The starting design was a minibinder of 93 residues that rested its second and third helices, with a little help from the first, against a tryptophan-rich patch on its target, a CFEM domain-containing extracellular membrane protein from Blastomyces. Every structure and binding outcome described here was a computational prediction, and none came from an assay.

The target sequence was: MKVVPVALLALIGVTAGKESKKTPPDGVAGWDECAATLKCTSDWECQQTWSCWSLALYHDTDYCACGYTLNPTQCWCWTPNGHN

The starting binder was: GPVMSEEERRDVIRMISRMSEDELRRMLRQVQIFIRDRRAEMANQEAAAPAAPPNGPGPAGADAAAEAALLRRAIEEREEIKEIIRRRLEELQ

Folding the sequences together gives this model.
């Protein structure tokens, strides 16, 4: 069992105002919004949508989440051609 | 909703028609992984669930039923996409 340091989790949360279970290494992907018509309340909701799954890096929905600082009810995911 | 709209379904069929054989086989594998993982999630939820009360589920039980229904729909749509991919792969032969 691996334990992620609290400082690393806090740094990720502070820098982007968004968090996902997995984060790609720098330069591998950007991120984009997905499931544009859904006002999400949980990461799990985003992770079941076709839109998020289809865009997600490796089709792995652990790279998807609900909410970022500027839009807290918008699904998003790390994607190979992401703009952000 | 949380799964595919009719517009999304039409878009995925168009996307599949443009994909190469290699891309289709990779997508097929990922669809199969999604199905496997979500079926495991449903099985775990069923094994952990208490017996339904005589008067039906309370508010927490209704939320769990809604989540199970969403998982079933997500799986069913991926089963359909899996079949579309298989048919397209046959066409490319």
């Amino acid at each position: 069992m691996k334990v992620v340091p609290v400082a690393l989790l806090a740094l990720i949360g502070v820098t982007a105002g968004k968090e996902s279970k997995k984060t790609p290494p720098d330069g591998v992907a950007g991120w984009d919004e997905c499931a544009a018509t859904l006002k999400c309340t949980s990461d799990w909701e985003c992770q079941q949508t076709w839109s998020c799954w289809s865009l997600a890096l490796y089709h792995d929905t652990d790279y998807c989440a609900c909410g970022y600082t500027l839009n807290p009810t918008q699904c998003w995911c790390w994607t190979p051609n992401g703009h952000n | 909703g949380p799964v595919m709209s009719e517009e999304e379904r039409r878009d995925v069929i168009r996307m599949i028609s443009r994909m190469s054989e290699d891309e289709l086989r990779r997508m097929l594998r990922q669809v199969q992984i999604f199905i496997r993982d979500r079926r495991a999630e449903m099985a775990n939820q069923e094994a952990a669930a208490p017996a339904a009360p005589p008067n039906g589920p309370g508010p927490a039980g209704a939320d769990a039923a809604a989540e199970a229904a969403l998982l079933r729909r997500a799986i069913e749509e991926r089963e359909e996409i899996k079949e579309i991919i298989r048919r397209r792969l046959e066409e490319l032969q």

The target's Trp50 lay against the binder's Met4, Val12, Met27, Arg78 and Ile81, and its Trp53 against Met27, Val31 and Phe34. The target's Trp44 met the binder's Glu67, Leu70 and Leu71 and formed a hydrogen bond with Glu41. The binder's Gln30 touched target His59. Two binder arginines supplied further hydrogen bonds: Arg38 to the target's Gln48, Thr61 and Gln47 backbone, and Arg78 to its backbone at Gln48 and Thr49. Each new design was made from the best one so far, the template, and compared with it.

The first design put phenylalanine in place of Arg78, on the binder's third helix, and the calculation favored it. The arginine's backbone hydrogen bonds were gone, but the ring kept the contact with target Trp50 and also settled against Thr49 and Trp53. Elsewhere, binder Met15 took over from Met4 at Trp50, Phe34 reached target Gln48, Leu70 reached target Glu45, and Arg38 lost its bond to Thr61. A nonpolar ring probably suited the tryptophans well enough to outweigh the lost bonds. This design became the template.

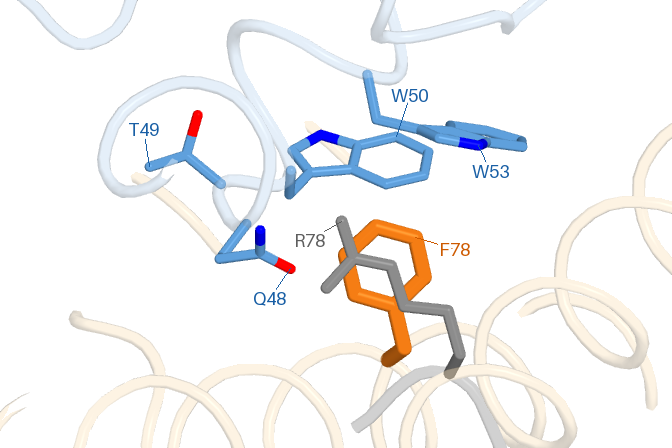
Phenylalanine (orange) in place of Arg78 (gray), with the target's Gln48, Thr49, Trp50 and Trp53 in blue. Only one of the repeated predictions is pictured each time, with dashes for its possible hydrogen bonds; the text counts only contacts that most of the models share.

Next came tryptophans in place of both Glu8 and Met15 on the binder's first helix, a pair that was strongly disfavored. Glu8 had made no lasting contact, and its replacement only grazed target Trp50. At position 15, the tryptophan kept methionine's contact with Trp50 and extended to the target's Ser54 and His59. These added contacts did not explain the result, and neither substitution could be blamed alone. Both were dropped.

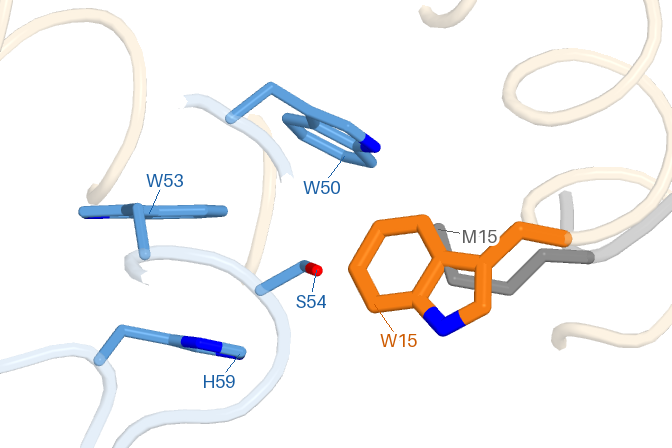
Tryptophan in place of Met15, with the target's Trp50, Trp53, Ser54 and His59.

Tryptophan in place of Arg38, on the binder's second helix, was also heavily disfavored by the calculation. The arginine had been hydrogen bonded to target Gln48 and the backbone of Gln47, whereas the variant could not be placed reliably on the target. A rigid indole presumably could not stand in for a long, flexible side chain tipped with hydrogen bond donors. Arg38 stayed.

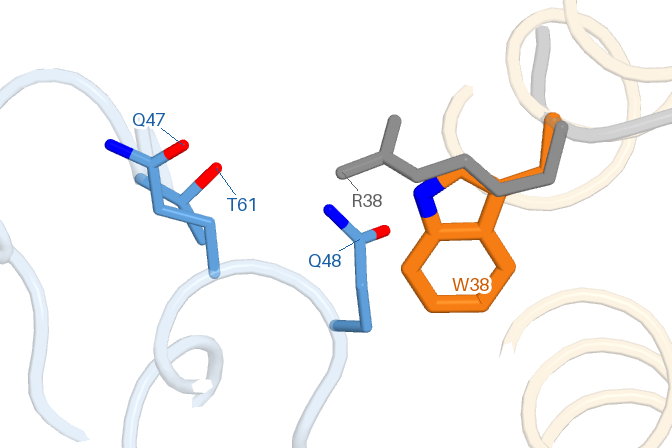
Tryptophan in place of Arg38, laid onto the earlier design's pose, with the target's Gln47, Gln48 and Thr61.

With valine in place of the binder's Asn44, farther along the second helix, the design was favored. Neither side chain made steady contact with the target, so the interface offered no explanation. The effect may have arisen within the binder itself. Val44 joined Phe78 in the template.

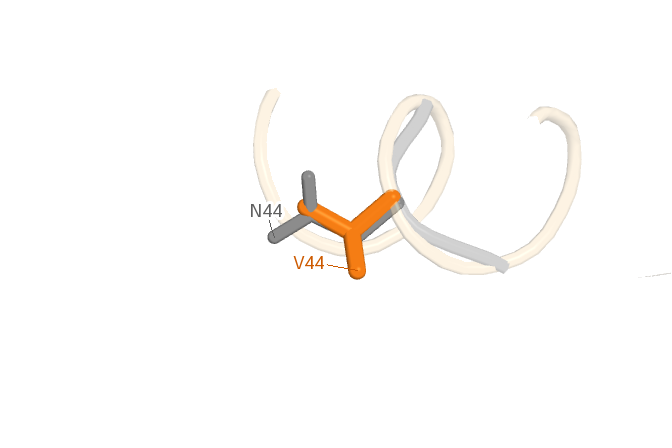
Valine in place of the binder's Asn44, with no target residue near enough to be drawn.

Arginine in place of Glu41, on the same helix, was disfavored. The glutamate had formed a hydrogen bond with target Trp44, while the arginine simply leaned on that ring. Binder Glu77 gained a hydrogen bond to the backbone of target Trp50, but Arg38 lost its own to the backbone of Gln47. A carboxylate can accept a hydrogen bond from an indole NH and an arginine side chain cannot, which may have been part of the cost. The template kept its glutamate.

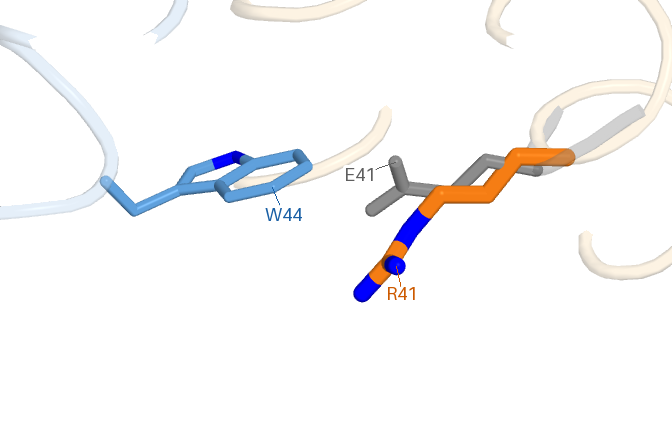
Arginine in place of the binder's Glu41, beside the target's Trp44.

Another design carried valine in place of the binder's Phe78, and the calculation disfavored it by a wide margin. The phenylalanine had spanned the target's Thr49, Trp50 and Trp53, and with valine no dependable arrangement of the complex emerged. Being nonpolar was apparently not enough here, since a short, branched side chain probably could not reach across the same surface. Phe78 was retained.

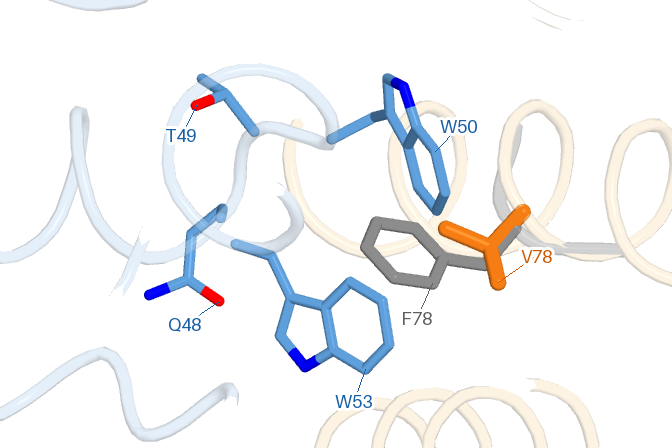
Valine in place of Phe78, laid onto the earlier design's pose, with the target's Gln48, Thr49, Trp50 and Trp53.

Histidine in place of Phe34, on the binder's second helix, was strongly disfavored as well. The phenyl ring had lain against target Gln48 and Trp53, but the variant's position on the target was too uncertain to read contacts from. Histidine is smaller and more polar, and likely made a poorer partner for the tryptophan. The substitution was set aside.

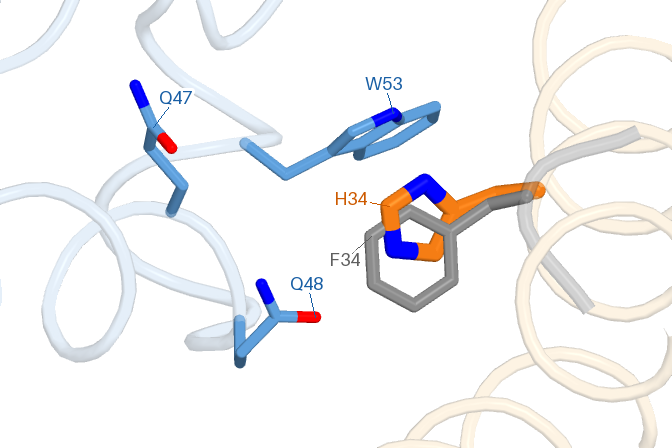
Histidine in place of Phe34, with the target's Gln47, Gln48 and Trp53.

Then came isoleucine in place of Leu70, on the binder's third helix, which the calculation favored. Leucine had touched target Trp44 and Glu45, while isoleucine held on to Trp44 and traded Glu45 for Gln48. The two side chains are the same size and differ in where they branch, so the gain plausibly came from a better match of shape. Ile70 was carried forward.

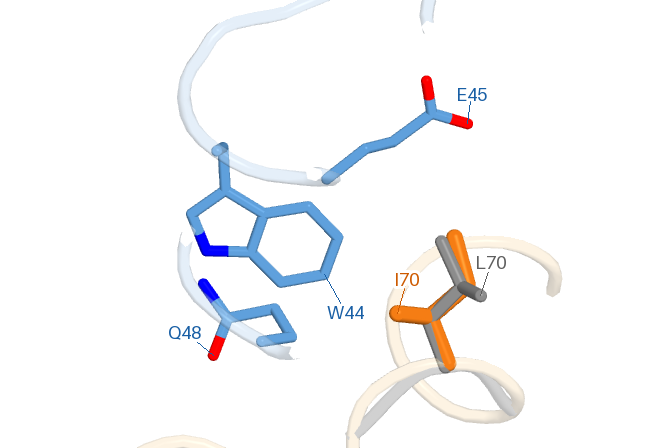
Isoleucine in place of Leu70, with the target's Trp44, Glu45 and Gln48.

Tyrosine in place of the binder's Phe34 was disfavored. The ring stayed on target Trp53 and gained a hydrogen bond to the backbone of Gln47, but no longer rested against Gln48. Binder Met27 also picked up target His59. A hydroxyl has to give up water to enter an interface, and the new bond may not have repaid both that cost and the lost packing. Phe34 remained.

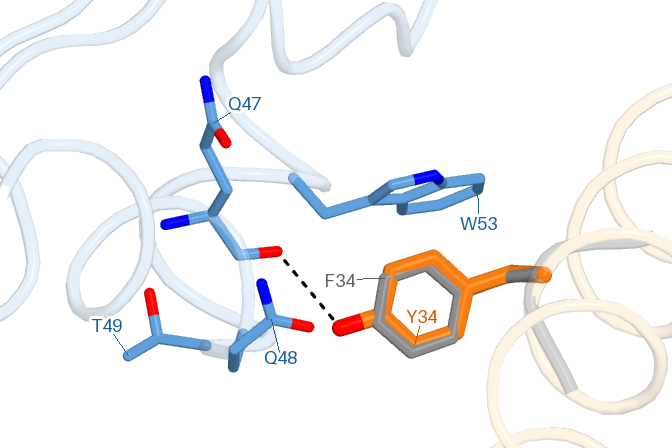
Tyrosine in place of Phe34, with the target's Gln47, Gln48, Thr49 and Trp53.

Two substitutions then arrived together on the binder's second helix, leucine in place of Met27 and methionine in place of Val31, and the design was favored. In the template, both positions had touched only target Trp53. Now Leu27 also reached His59, and the longer Met31 also reached Trp50. Meanwhile binder Leu71 gained target Gln48, and Phe78 let go of Thr49. Fuller nonpolar cover of the target's rings was a reasonable explanation, though the credit could not be divided between the substitutions. Both entered the template.

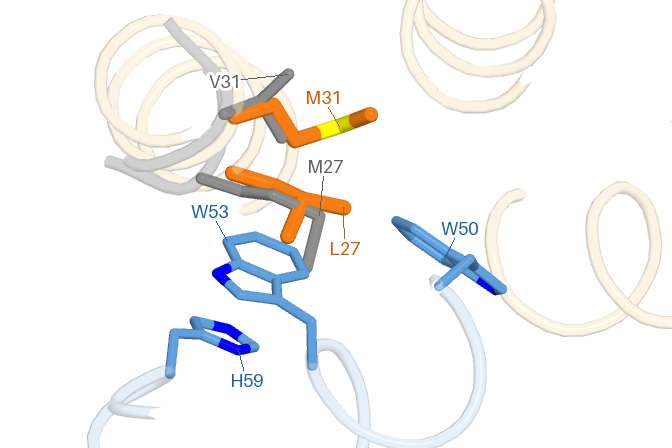
Leucine in place of Met27 and methionine in place of Val31, with the target's Trp50, Trp53 and His59.

On this new template, histidine in place of the binder's Phe34 was tried again and was disfavored. This time the contacts could be read: histidine kept target Trp53 but lost Gln48, and binder Arg38 lost its hydrogen bond to the Gln47 backbone. Together with the tyrosine result, this suggested that a plain phenyl ring was best able to lie against both Gln48 and Trp53. The template was unchanged.

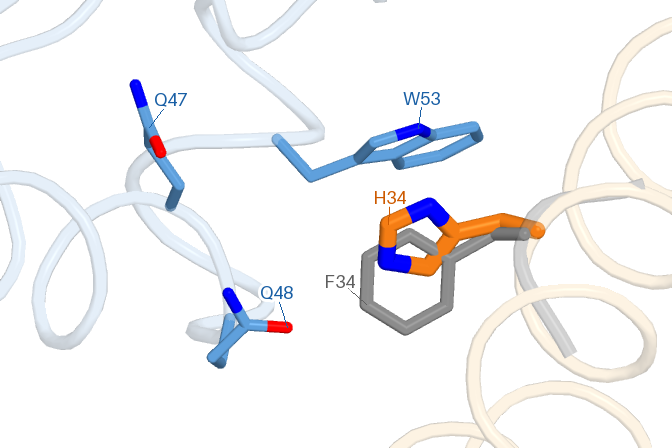
Histidine in place of Phe34, shown beside the target's Gln47, Gln48 and Trp53.

Asparagine in place of Leu71, on the binder's third helix, was sharply disfavored by the calculation. Leucine had bridged target Trp44 and Gln48, whereas asparagine touched only Trp44, and binder Arg38 again lost its bond to the backbone of Gln47. The polar amide probably gave up hydrophobic packing, and asparagine also tends to be a poor fit in helices. Leu71 was kept.

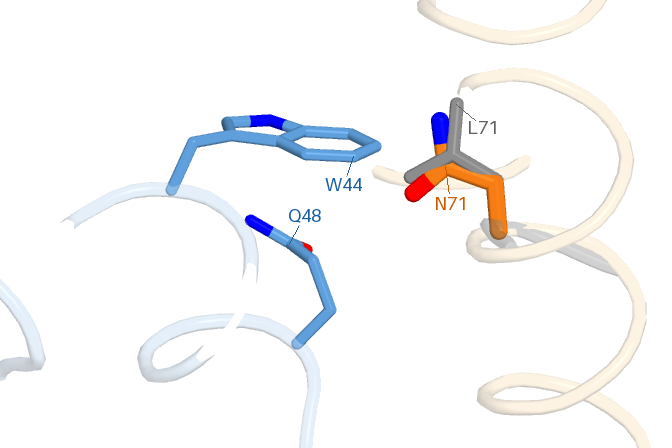
Asparagine in place of Leu71, with the target's Trp44 and Gln48.

With arginine in place of the binder's Ala66, on the same helix, the calculation was essentially indifferent. Alanine had no steady contact with the target, and arginine formed a salt bridge with target Glu45. Charge pairs at the rim of an interface compete with water and restrain flexible side chains, which may be why this one brought no clear benefit. It was not adopted.

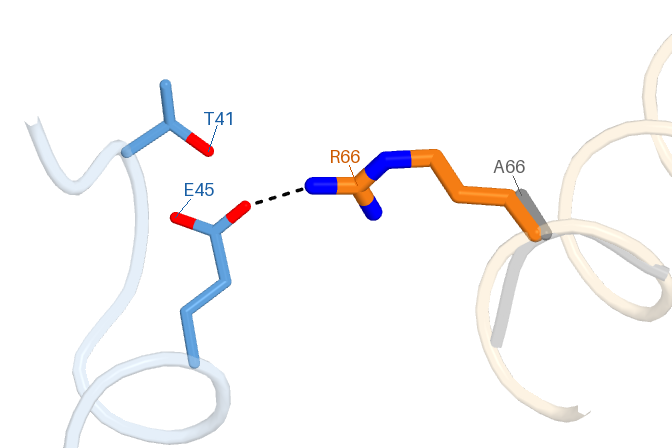
Arginine in place of Ala66, with the target's Thr41 and Glu45.

Phenylalanine in place of the neighbouring Glu67 was neither favored nor disfavored. The old and new side chains both lay against target Trp44, and the ring found no additional partner. This position seemed to tolerate quite different chemistry, so the template stayed as it was.

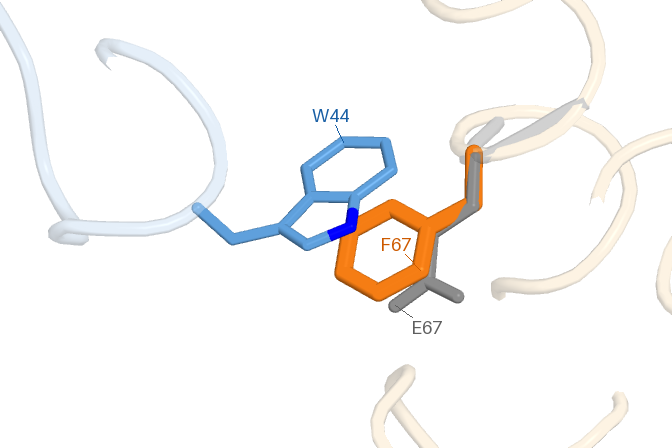
Phenylalanine in place of Glu67, beside the target's Trp44.

A design with glutamine in place of the binder's Phe78 was disfavored. Glutamine still touched target Trp50 but not Trp53, and a new hydrogen bond from binder Glu77 to the backbone of Trp50 did not make up the difference. The value of phenylalanine, which was retained, appeared to lie in engaging both tryptophans at once.

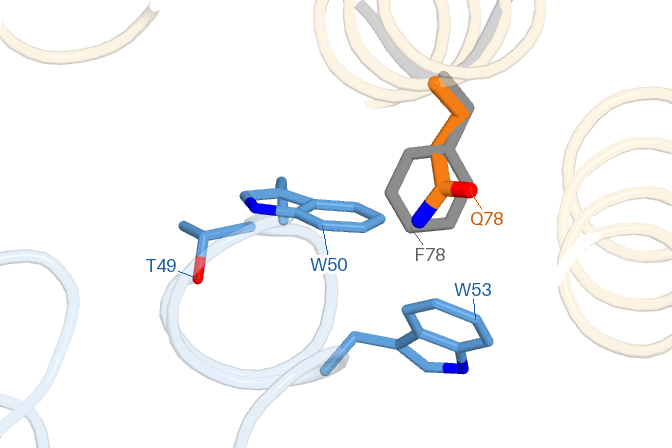
Glutamine in place of Phe78, with the target's Thr49, Trp50 and Trp53.

Tyrosine in place of Leu27, on the binder's second helix, was likewise disfavored. It preserved leucine's contacts with target Trp53 and His59 and added hydrogen bonds to Trp50 and Ser54, but binder Met31 lost its contact with Trp50. The larger ring may have crowded its neighbour, exchanging useful packing for polar bonds of less worth. Leu27 stayed.

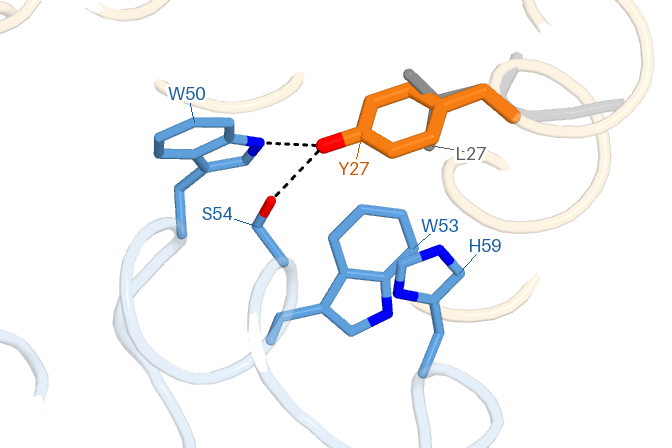
Tyrosine in place of Leu27, with the target's Trp50, Trp53, Ser54 and His59.

When histidine stood in place of the binder's Phe78, the calculation strongly disfavored the design. Like glutamine, it kept target Trp50 and lost Trp53, although the contacts did not show why the penalty was so large. Across arginine, valine, glutamine and histidine, the likeliest reading was that this position needed both the size and the nonpolar face of phenylalanine.

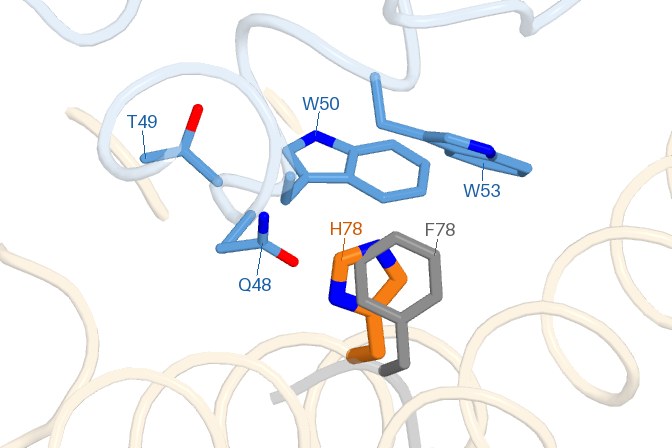
Histidine in place of Phe78, with the target's Gln48, Thr49, Trp50 and Trp53.

The best design overall was therefore the template carrying Leu27, Met31, Val44, Ile70 and Phe78. The calculation favored it greatly over the starting design, and its interface was predicted with confidence.

Its sequence was: GPVMSEEERRDVIRMISRMSEDELRRLLRQMQIFIRDRRAEMAVQEAAAPAAPPNGPGPAGADAAAEAAILRRAIEEFEEIKEIIRRRLEELQ

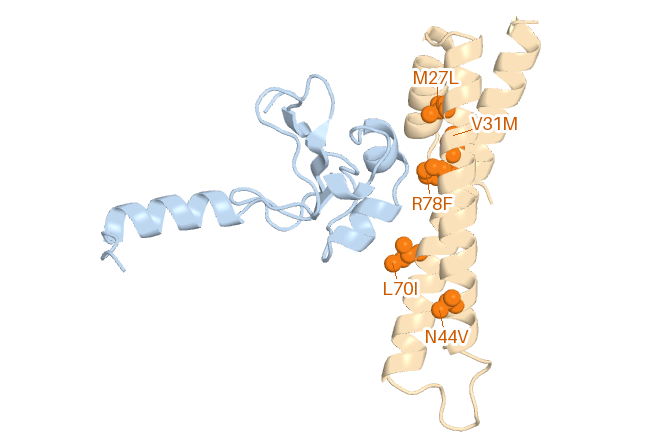
The whole final complex, with the target in pale blue, the binder in pale orange and the side chains that differ from the start as orange spheres.

What the predictions favored against this target was well-fitted nonpolar cover for its tryptophans. Around target Trp50 and Trp53, that meant phenylalanine at binder positions 78 and 34, with leucine at 27 and methionine at 31 as a pair. Around target Trp44 and Gln48, it meant isoleucine at binder position 70 and leucine at 71. The polar residues worth keeping were the binder's Glu41, bonded to target Trp44, and its Arg38, bonded to Gln48 and the Gln47 backbone. Valine at binder position 44 was preferred without any steady contact, while the substitutions at 66 and 67 made little difference. The predictions argued against smaller or more polar side chains at binder positions 34, 71 and 78, and against tyrosine at 27, tryptophan at 38, arginine at 41 and paired tryptophans at 8 and 15. They also did not reward new hydrogen bonds that came at the expense of existing packing.